Design review: an antibody Fv against a KdsC family phosphatase

Target, a KdsC family phosphatase from Sulfuricurvum sp. (possibly one domain of it): MIQLLILDVDGCMSEGQIIYTTEGVELKNFNVKDGFAIKEWIKLGHQAAIITGRDSSIVGHRARELDIPHLFQGVKDKQAIAMQLCAELNIAPDEVAAIGDDLNDYRLLKWVGKAYTPADGSDYVKSFAHVLKRRGGDACVREMIEEIIRENGEEELFLSRWI

Starting Fv: VH: EVQLVESGGGLVQPGGSLRLSCAASGYLFKYFAINWVRQAPGKGLEWVGWINTYNGKPTYAADFKRRFTFSLDTSKSTAYLQMNSLRAEDTAVYYCAKTYNVIYDGLTALSVWGQGTLVTVSS VL: DIQLTQSPSSLSASVGDRVTITCSASQDFDSIFNWYQQKPGKAPKVLIYFDSHLASGVPSRFSGSGSGTDFTLTISSLQPEDFATYYCQQVGEYFSTFGQGTKVEIK

This is the structural model for those sequences.
Amino acid sequence: MIQLLILDVDGCMSEGQIIYTTEGVELKNFNVKDGFAIKEWIKLGHQAAIITGRDSSIVGHRARELDIPHLFQGVKDKQAIAMQLCAELNIAPDEVAAIGDDLNDYRLLKWVGKAYTPADGSDYVKSFAHVLKRRGGDACVREMIEEIIRENGEEELFLSRWI
Amino acid sequence: EVQLVESGGGLVQPGGSLRLSCAASGYLFKYFAINWVRQAPGKGLEWVGWINTYNGKPTYAADFKRRFTFSLDTSKSTAYLQMNSLRAEDTAVYYCAKTYNVIYDGLTALSVWGQGTLVTVSS
Amino acid sequence: DIQLTQSPSSLSASVGDRVTITCSASQDFDSIFNWYQQKPGKAPKVLIYFDSHLASGVPSRFSGSGSGTDFTLTISSLQPEDFATYYCQQVGEYFSTFGQGTKVEIK
Repeated sequence: MIQLLILDVDGCMSEGQIIYTTEGVELKNFNVKDGFAIKEWIKLGHQAAIITGRDSSIVGHRARELDIPHLFQGVKDKQAIAMQLCAELNIAPDEVAAIGDDLNDYRLLKWVGKAYTPADGSDYVKSFAHVLKRRGGDACVREMIEEIIRENGEEELFLSRWI
Repeated sequence: EVQLVESGGGLVQPGGSLRLSCAASGYLFKYFAINWVRQAPGKGLEWVGWINTYNGKPTYAADFKRRFTFSLDTSKSTAYLQMNSLRAEDTAVYYCAKTYNVIYDGLTALSVWGQGTLVTVSS
Repeated sequence: DIQLTQSPSSLSASVGDRVTITCSASQDFDSIFNWYQQKPGKAPKVLIYFDSHLASGVPSRFSGSGSGTDFTLTISSLQPEDFATYYCQQVGEYFSTFGQGTKVEIK
């Protein structure tokens, strides 16, 4: 049973575009459908974390907005951070699902119990991860979460809040 | 095993200075912020401030920012609290604690605490 | 600055009782709230973090709830080992504050 989601930002929660104004202000474009699914996942009593290689205050604001309790930015070794978080939470690797889109996610995705990549993820990651139908920034995170909720046998509980 | 060990407490006269150390082990030090919390005898917990271990940026509670200074030695996985112009009301057990995570402002909980070091400010 | 007021400041209860401790903030800064247990002579230990997440190894009889400025720690069935002082903590963007503590005594 999956208890923890590990989320990549650029290319998963976003389209992977890096956008600056002429004054150097960074912009990111998140998907509200992902936000809904992440909040519902947490409401089911499960854990969520963001582990990203970039360091951005925008990601900090998004994590707080979505009630995501674990945020790691500027990370060079995502697997090492994931292992430490899991030890602290008493969560085994086979209880972890992760989404990533490129080679910097490769070792983490090999280590977790369920690995996911968006439809436009790297071919190197697609060779072993479950390939989602949706692209990065186009609700692929929601697609993953809904699939995990079904596989956990929690779909009735999830839907009972809404239908 | 994740562990934090405070040291450097002791008896000091009013107006004196002390430097406390917080030696961390068993985790990736730079990814988990260090907070300082104190507890006067028979009293509650008081937040002193925190230091971002990734970039070294300190944040102090208002009452401490003129007299207390946080620093790091990342090569030793150690945080420091320099206390100056000590007063009798600074008598307390001083704890260091790590968060679950911090790379941005808006900290989470203090997941692991040291056992504390006693500072006594007395004539 | 946010002031945190815990209520009650102390209580006595029997084993098996439901215990509720409240924490009220003077302002709403979209903060998160954590709960700690401290036994005499020991460092505090996290129980609940990020409003309602149960820390690892903490019994399920502990729960956290609330929103805005009012947050609650509940012990559904008090056990002898739950004799301790409980602190809430607010963590905001620029600062953190602890409540004054609630001492729980077992009759």

H: marks heavy-chain residues and L: marks light-chain residues, while those without a prefix belong to the target. Numbering runs sequentially along each chain rather than by an antibody scheme. Every structure and binding outcome here is predicted, and none is measured.

The site centers on a target strand, H70 to Q73, and its flanking loops, which include D67, I68, P69 and V75. One neighboring helix presents G60, A63 and R64, and another presents A80, I81, Q84, E88 and L89. I42 and Q47 lie at the edge. In the starting model, CDR-H3 lies against the strand, CDR-H1 reaches the A80 helix, and the light chain covers the loop around P69.

Round 1. H:L28->I/L:D30->T comes out behind the starting design in the prediction. In CDR-H1, H:L28 rests against A80 and I81 and hydrogen bonds through its backbone to Q84, whereas isoleucine keeps only A80. In CDR-L1, threonine preserves the backbone hydrogen bond from L:D30 to R64, and the framework residue L:Y49 gains contact with P69. Isoleucine branches closer to the backbone and may fit the helix less well, though the lost aspartate charge could also matter.

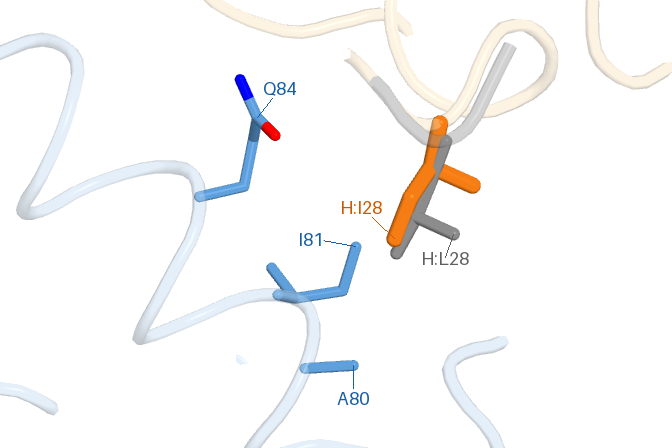
H:L28->I beside target A80, I81 and Q84, with the old side chain in gray, the new one in orange and target residues in blue. Here and below, any dashes link polar atoms that lie close in one sampled model; a bond that most other predictions lack is treated as absent in the text.

Round 2. With H:K98->A/H:Y104->F, the design falls far behind in the prediction. Both positions are in CDR-H3, where H:K98 forms a salt bridge with E88 and H:Y104 lies against G60. Alanine removes the charge, phenylalanine removes the hydroxyl, and the Fv can no longer be placed reliably. The missing salt bridge is a plausible cause, but the two losses cannot be separated.

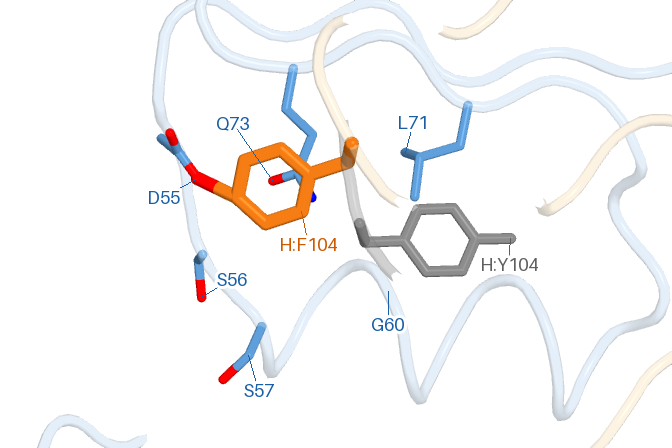
H:Y104->F with target D55, G60, L71 and Q73.

Round 3. The prediction puts H:I103->P/L:H53->W behind. Neither isoleucine nor proline at H:103 in CDR-H3 has a lasting contact with the target. In CDR-L2, tryptophan gives up the histidine's contact with P69 and settles against G45, H46 and Q47, while L:S56 loses L89. The double ring may be too bulky to stay beside P69, and proline may separately constrain CDR-H3.

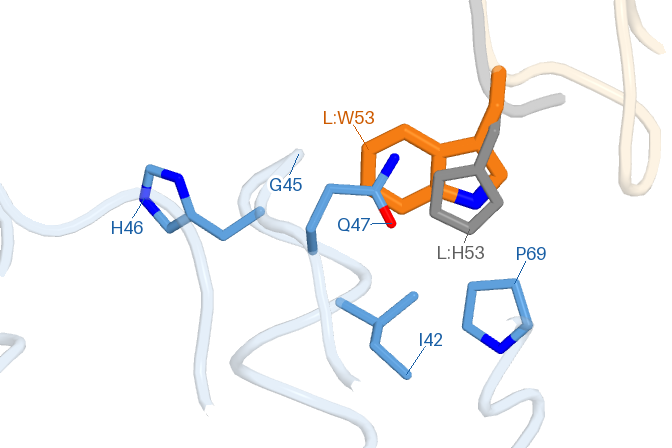
L:H53->W with target G45, H46, Q47 and P69.

Round 4. H:I103->V/H:Y104->P lands far behind in the prediction. The valine trims a side chain that has no consistent contact, but the proline replaces the ring lying on G60 and restricts the backbone. No dependable complex emerges. A distorted CDR-H3 is a reasonable guess, although the valine's share is unknown.

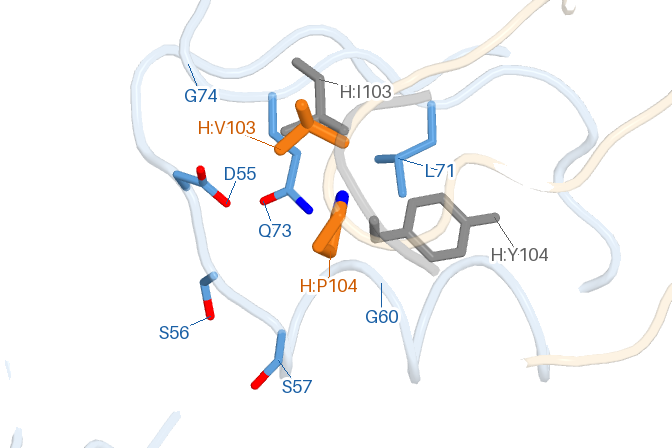
H:Y104->P and H:I103->V with target D55, G60, L71 and Q73.

Round 5. A single mutation, H:N101->Y, comes out far behind in the prediction. This CDR-H3 asparagine hydrogen bonds to the backbone of P69 and nestles against H70, L71 and F72. With tyrosine, the binding arrangement becomes uncertain. The likely explanation is that a small amide fits close to the strand and satisfies its backbone, where a large ring can do neither.

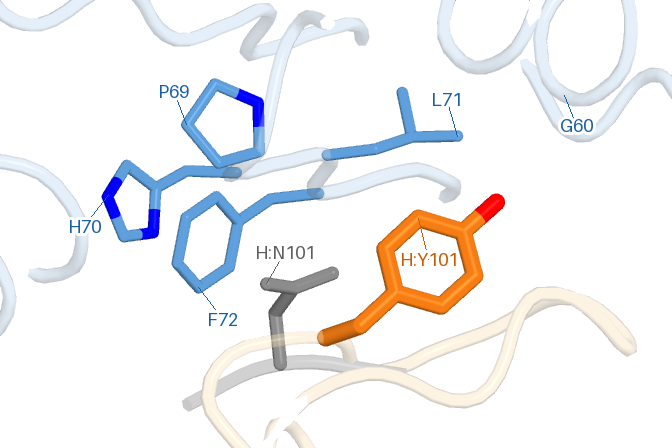
H:N101->Y with target P69, H70, L71 and F72.

Round 6. H:Y31->A/L:F50->L leaves the design far behind in the prediction. H:Y31 in CDR-H1 covers V75 and I81, and L:F50 in CDR-L2 spans D67, I68 and P69. With both rings replaced, the model finds no convincing placement. Smaller aliphatic side chains probably bury too little of these surfaces, though either mutation could dominate.

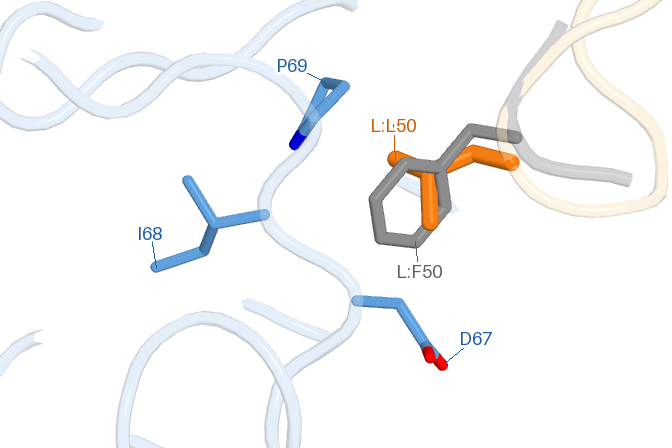
L:F50->L with target D67, I68 and P69.

Round 7. For H:F32->Y/L:F50->I, the design comes out behind in the prediction. H:F32 in CDR-H1 sits against F72, and tyrosine adds a polar hydroxyl to that hydrophobic pairing. L:F50 again loses its ring. The resulting complex is too uncertain to read contacts from. Rounds 6 and 7 together suggest that the P69 loop prefers a flat ring, but neither tests that alone.

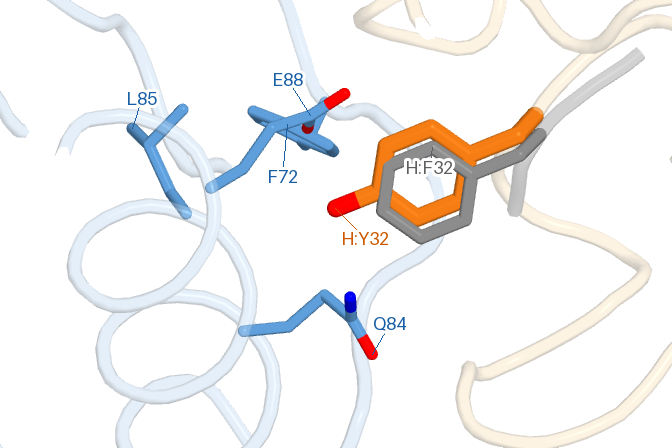
H:F32->Y with target F72, Q84, L85 and E88.

Round 8. The prediction places H:Y100->R/H:S111->D far behind. In CDR-H3, H:Y100 leans on H70 and H:S111 just grazes E88. The mutations trade the ring for a flexible cation and put an acid near a target glutamate, and no reliable binding geometry remains. Lost ring contact and charge repulsion are both credible causes.

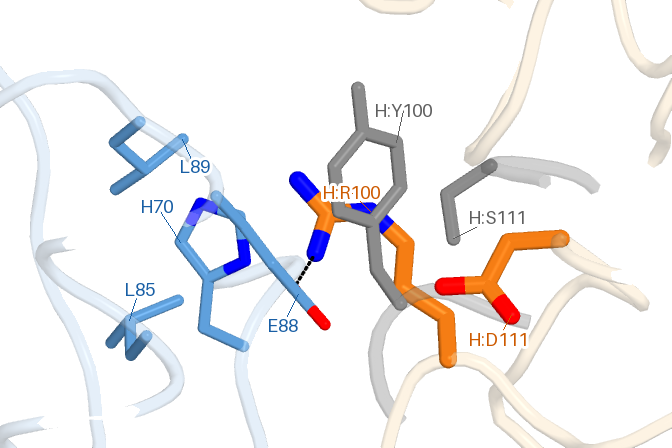
H:Y100->R and H:S111->D with target H70, L85, E88 and L89.

Round 9. H:L28->R/L:S31->D comes out behind in the prediction. Arginine keeps A80 and forms a salt bridge with D77, but gives up I81 and the hydrogen bond to Q84. In CDR-L1, aspartate loses the serine's faint contact with R64 instead of pairing with it, and L:D30 loses its hydrogen bond there too. An exposed salt bridge apparently does not repay these losses.

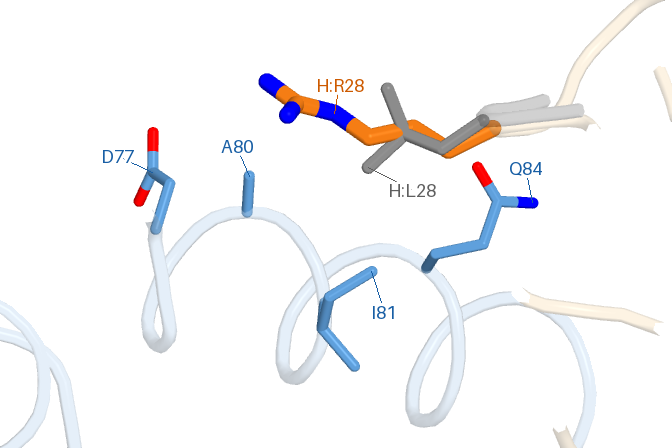
H:L28->R with target D77, A80, I81 and Q84.

Round 10. H:K98->R/L:E93->T also finishes behind in the prediction. Arginine preserves the salt bridge with E88. In CDR-L3, threonine brushes R64, where the glutamate has no stable contact. L:Y49 gains P69, but L:D30 loses its bond to R64 and L:D51 comes close to the like-charged D67. That shift in the light chain may explain the result, though it cannot be traced to either mutation.

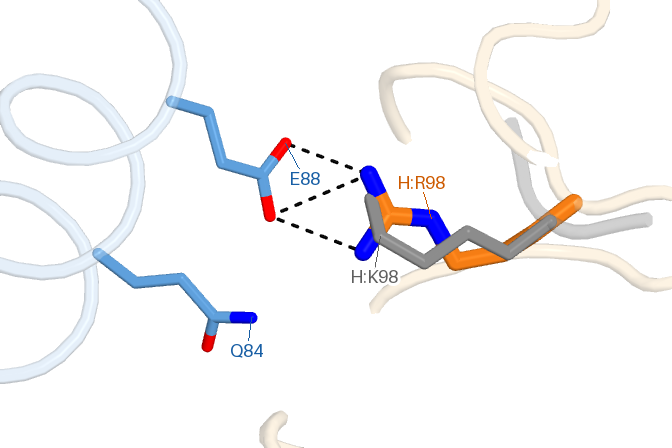
H:K98->R with target Q84 and E88.

Round 11. With H:Y31->F/H:Y104->N, the design comes out behind in the prediction. Phenylalanine still covers V75 and I81, so that contact does not need the hydroxyl. Asparagine leaves G60 and only skims D55 and Q73. H:Y54 in CDR-H2 gains a hydrogen bond to the backbone of G74, while H:L28 loses I81 and L:S56 loses L89. The contacts point more toward H:104 as the cause, without proving it.

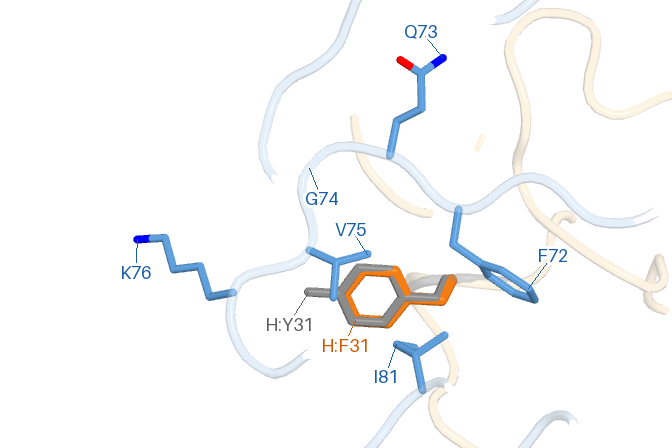
H:Y31->F with target F72, G74, V75 and I81.

Round 12. H:Y31->N/H:Y100->I drops far behind in the prediction. A small polar side chain replaces the ring over V75 and I81, and a branched one replaces the ring against H70. The Fv has no well-defined position afterward. This agrees with rounds 6 and 8 in suggesting that these surfaces want aromatic cover, although each test includes a second mutation.

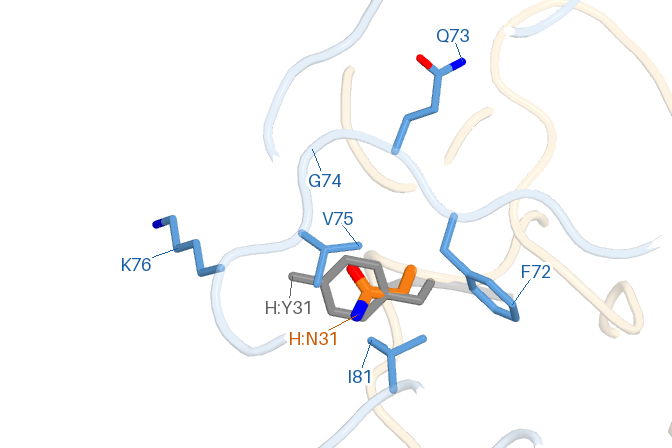
H:Y31->N with target F72, G74, V75 and I81.

Round 13. On its own, H:L28->D comes out behind in the prediction. Aspartate holds none of the leucine's contacts with A80, I81 and Q84. Farther away, H:N101 loses its bond to P69 and its contact with H70, while L:Y49 gains P69. A short, charged side chain seems ill suited to this nonpolar patch. Isoleucine, arginine and aspartate all lose I81, which suggests that leucine's shape matters as well as its hydrophobicity.

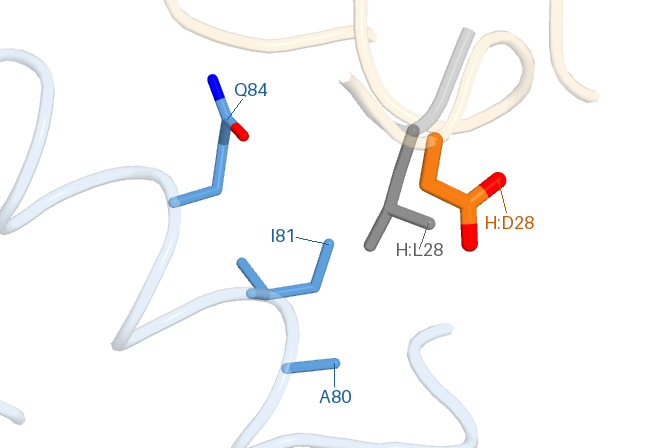
H:L28->D with target A80, I81 and Q84.

Round 14. H:Y54->N/L:H53->F comes out ahead in the prediction and becomes the best design so far. The tyrosine at H:54 makes only glancing contact with D55 and G74, and asparagine makes none that persists. Phenylalanine at L:53 keeps P69 and adds I42 and Q47, although L:D30 loses its bond to R64. Unlike tryptophan, this single nonpolar ring extends the contact without leaving P69. That is the likelier source of the gain, but both mutations carry forward untested apart.

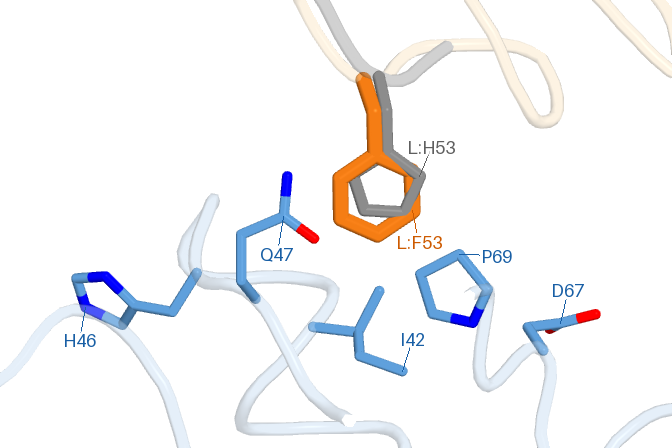
L:H53->F with target I42, Q47 and P69.

Round 15. Adding L:S56->A moves the design ahead in the prediction, and the mutation is kept. Serine and alanine at this CDR-L2 position both touch L89, and H:Y27's contact with Q84 fades. No new contact explains the gain, but a methyl group plausibly suits the leucine better than a hydroxyl does.

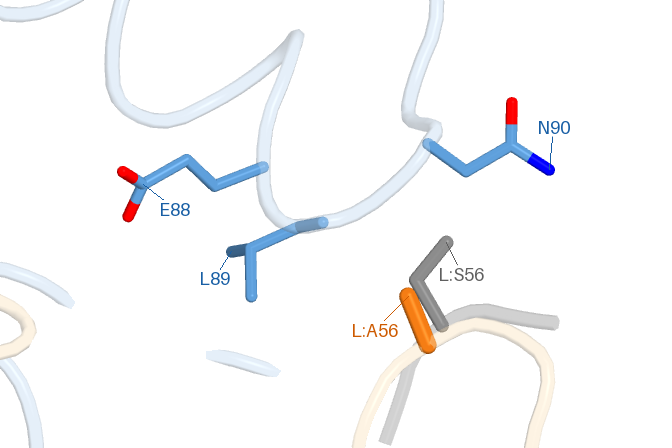
L:S56->A with target E88, L89 and N90.

Round 16. The prediction puts H:Y27->F/H:L107->F ahead of the best design so far, and both mutations are kept. In CDR-H1, either ring at H:27 makes only slight contact with Q84. In CDR-H3, H:L107 hardly reaches R64, whereas phenylalanine lies against it. Aromatic rings pair well with arginine, so H:F107 is the more probable contributor, though it is not isolated.

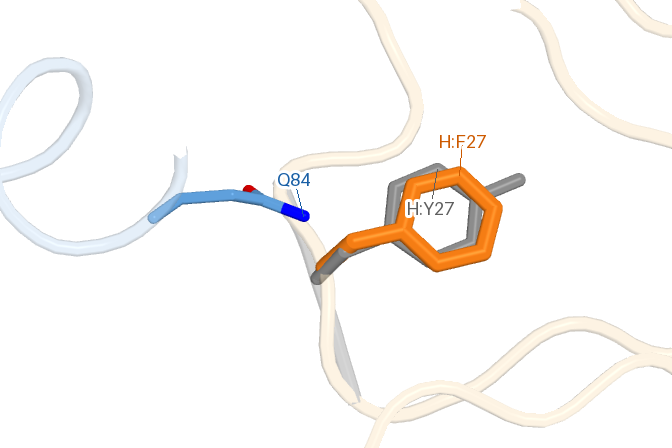
H:Y27->F with target Q84.

The best design overall carries H:Y27->F/H:Y54->N/H:L107->F/L:H53->F/L:S56->A and comes out far ahead of the start in the prediction, with a confidently modelled interface.

Final Fv: VH: EVQLVESGGGLVQPGGSLRLSCAASGFLFKYFAINWVRQAPGKGLEWVGWINTNNGKPTYAADFKRRFTFSLDTSKSTAYLQMNSLRAEDTAVYYCAKTYNVIYDGFTALSVWGQGTLVTVSS VL: DIQLTQSPSSLSASVGDRVTITCSASQDFDSIFNWYQQKPGKAPKVLIYFDSFLAAGVPSRFSGSGSGTDFTLTISSLQPEDFATYYCQQVGEYFSTFGQGTKVEIK

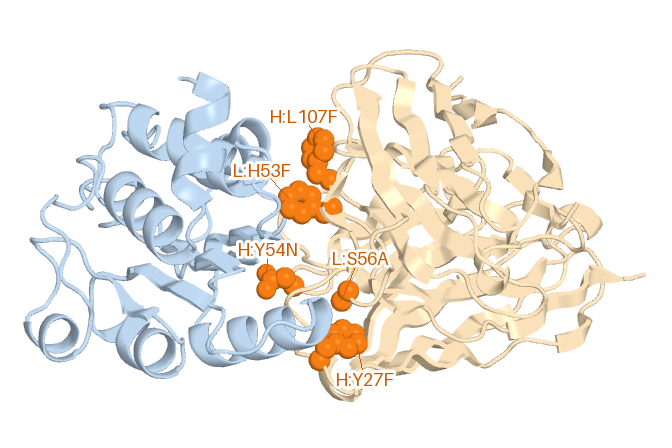
The final complex, with the target in pale blue, the Fv in pale orange and side chains that differ from the start as orange spheres.

Several unmutated residues make new contacts in this model. H:Y104 hydrogen bonds to the backbones of A63 and I68 and lies against A63, R64 and P69. H:S111 hydrogen bonds to E88, L:D30 forms a salt bridge with R64, and H:F32 also reaches Q84.

For this target, the predictions favor a small amide at H:101, bonded to the P69 backbone, surrounded by aromatic side chains. H:Y100 and L:Y49 meet H70, with L:Y49 also bonding to Q47, while H:F32 meets F72, H:Y31 covers V75 and I81, and L:F50 covers the P69 loop. H:104 appears to need tyrosine's ring and perhaps its hydroxyl. Along the A80 helix, the preference is for leucine at H:28, lysine at H:98 and serine at H:111 facing E88, and alanine at L:56 against L89. The favored designs also place phenylalanine at L:53, between I42 and P69, and at H:107, against R64.

The clearest things to avoid, from single mutations, are a large ring at H:101 and an acid at H:28. Paired mutations argue more tentatively against removing the interface rings, tryptophan at L:53, proline at H:103 or H:104, and leaving E88 without its positive partner or beside another acid.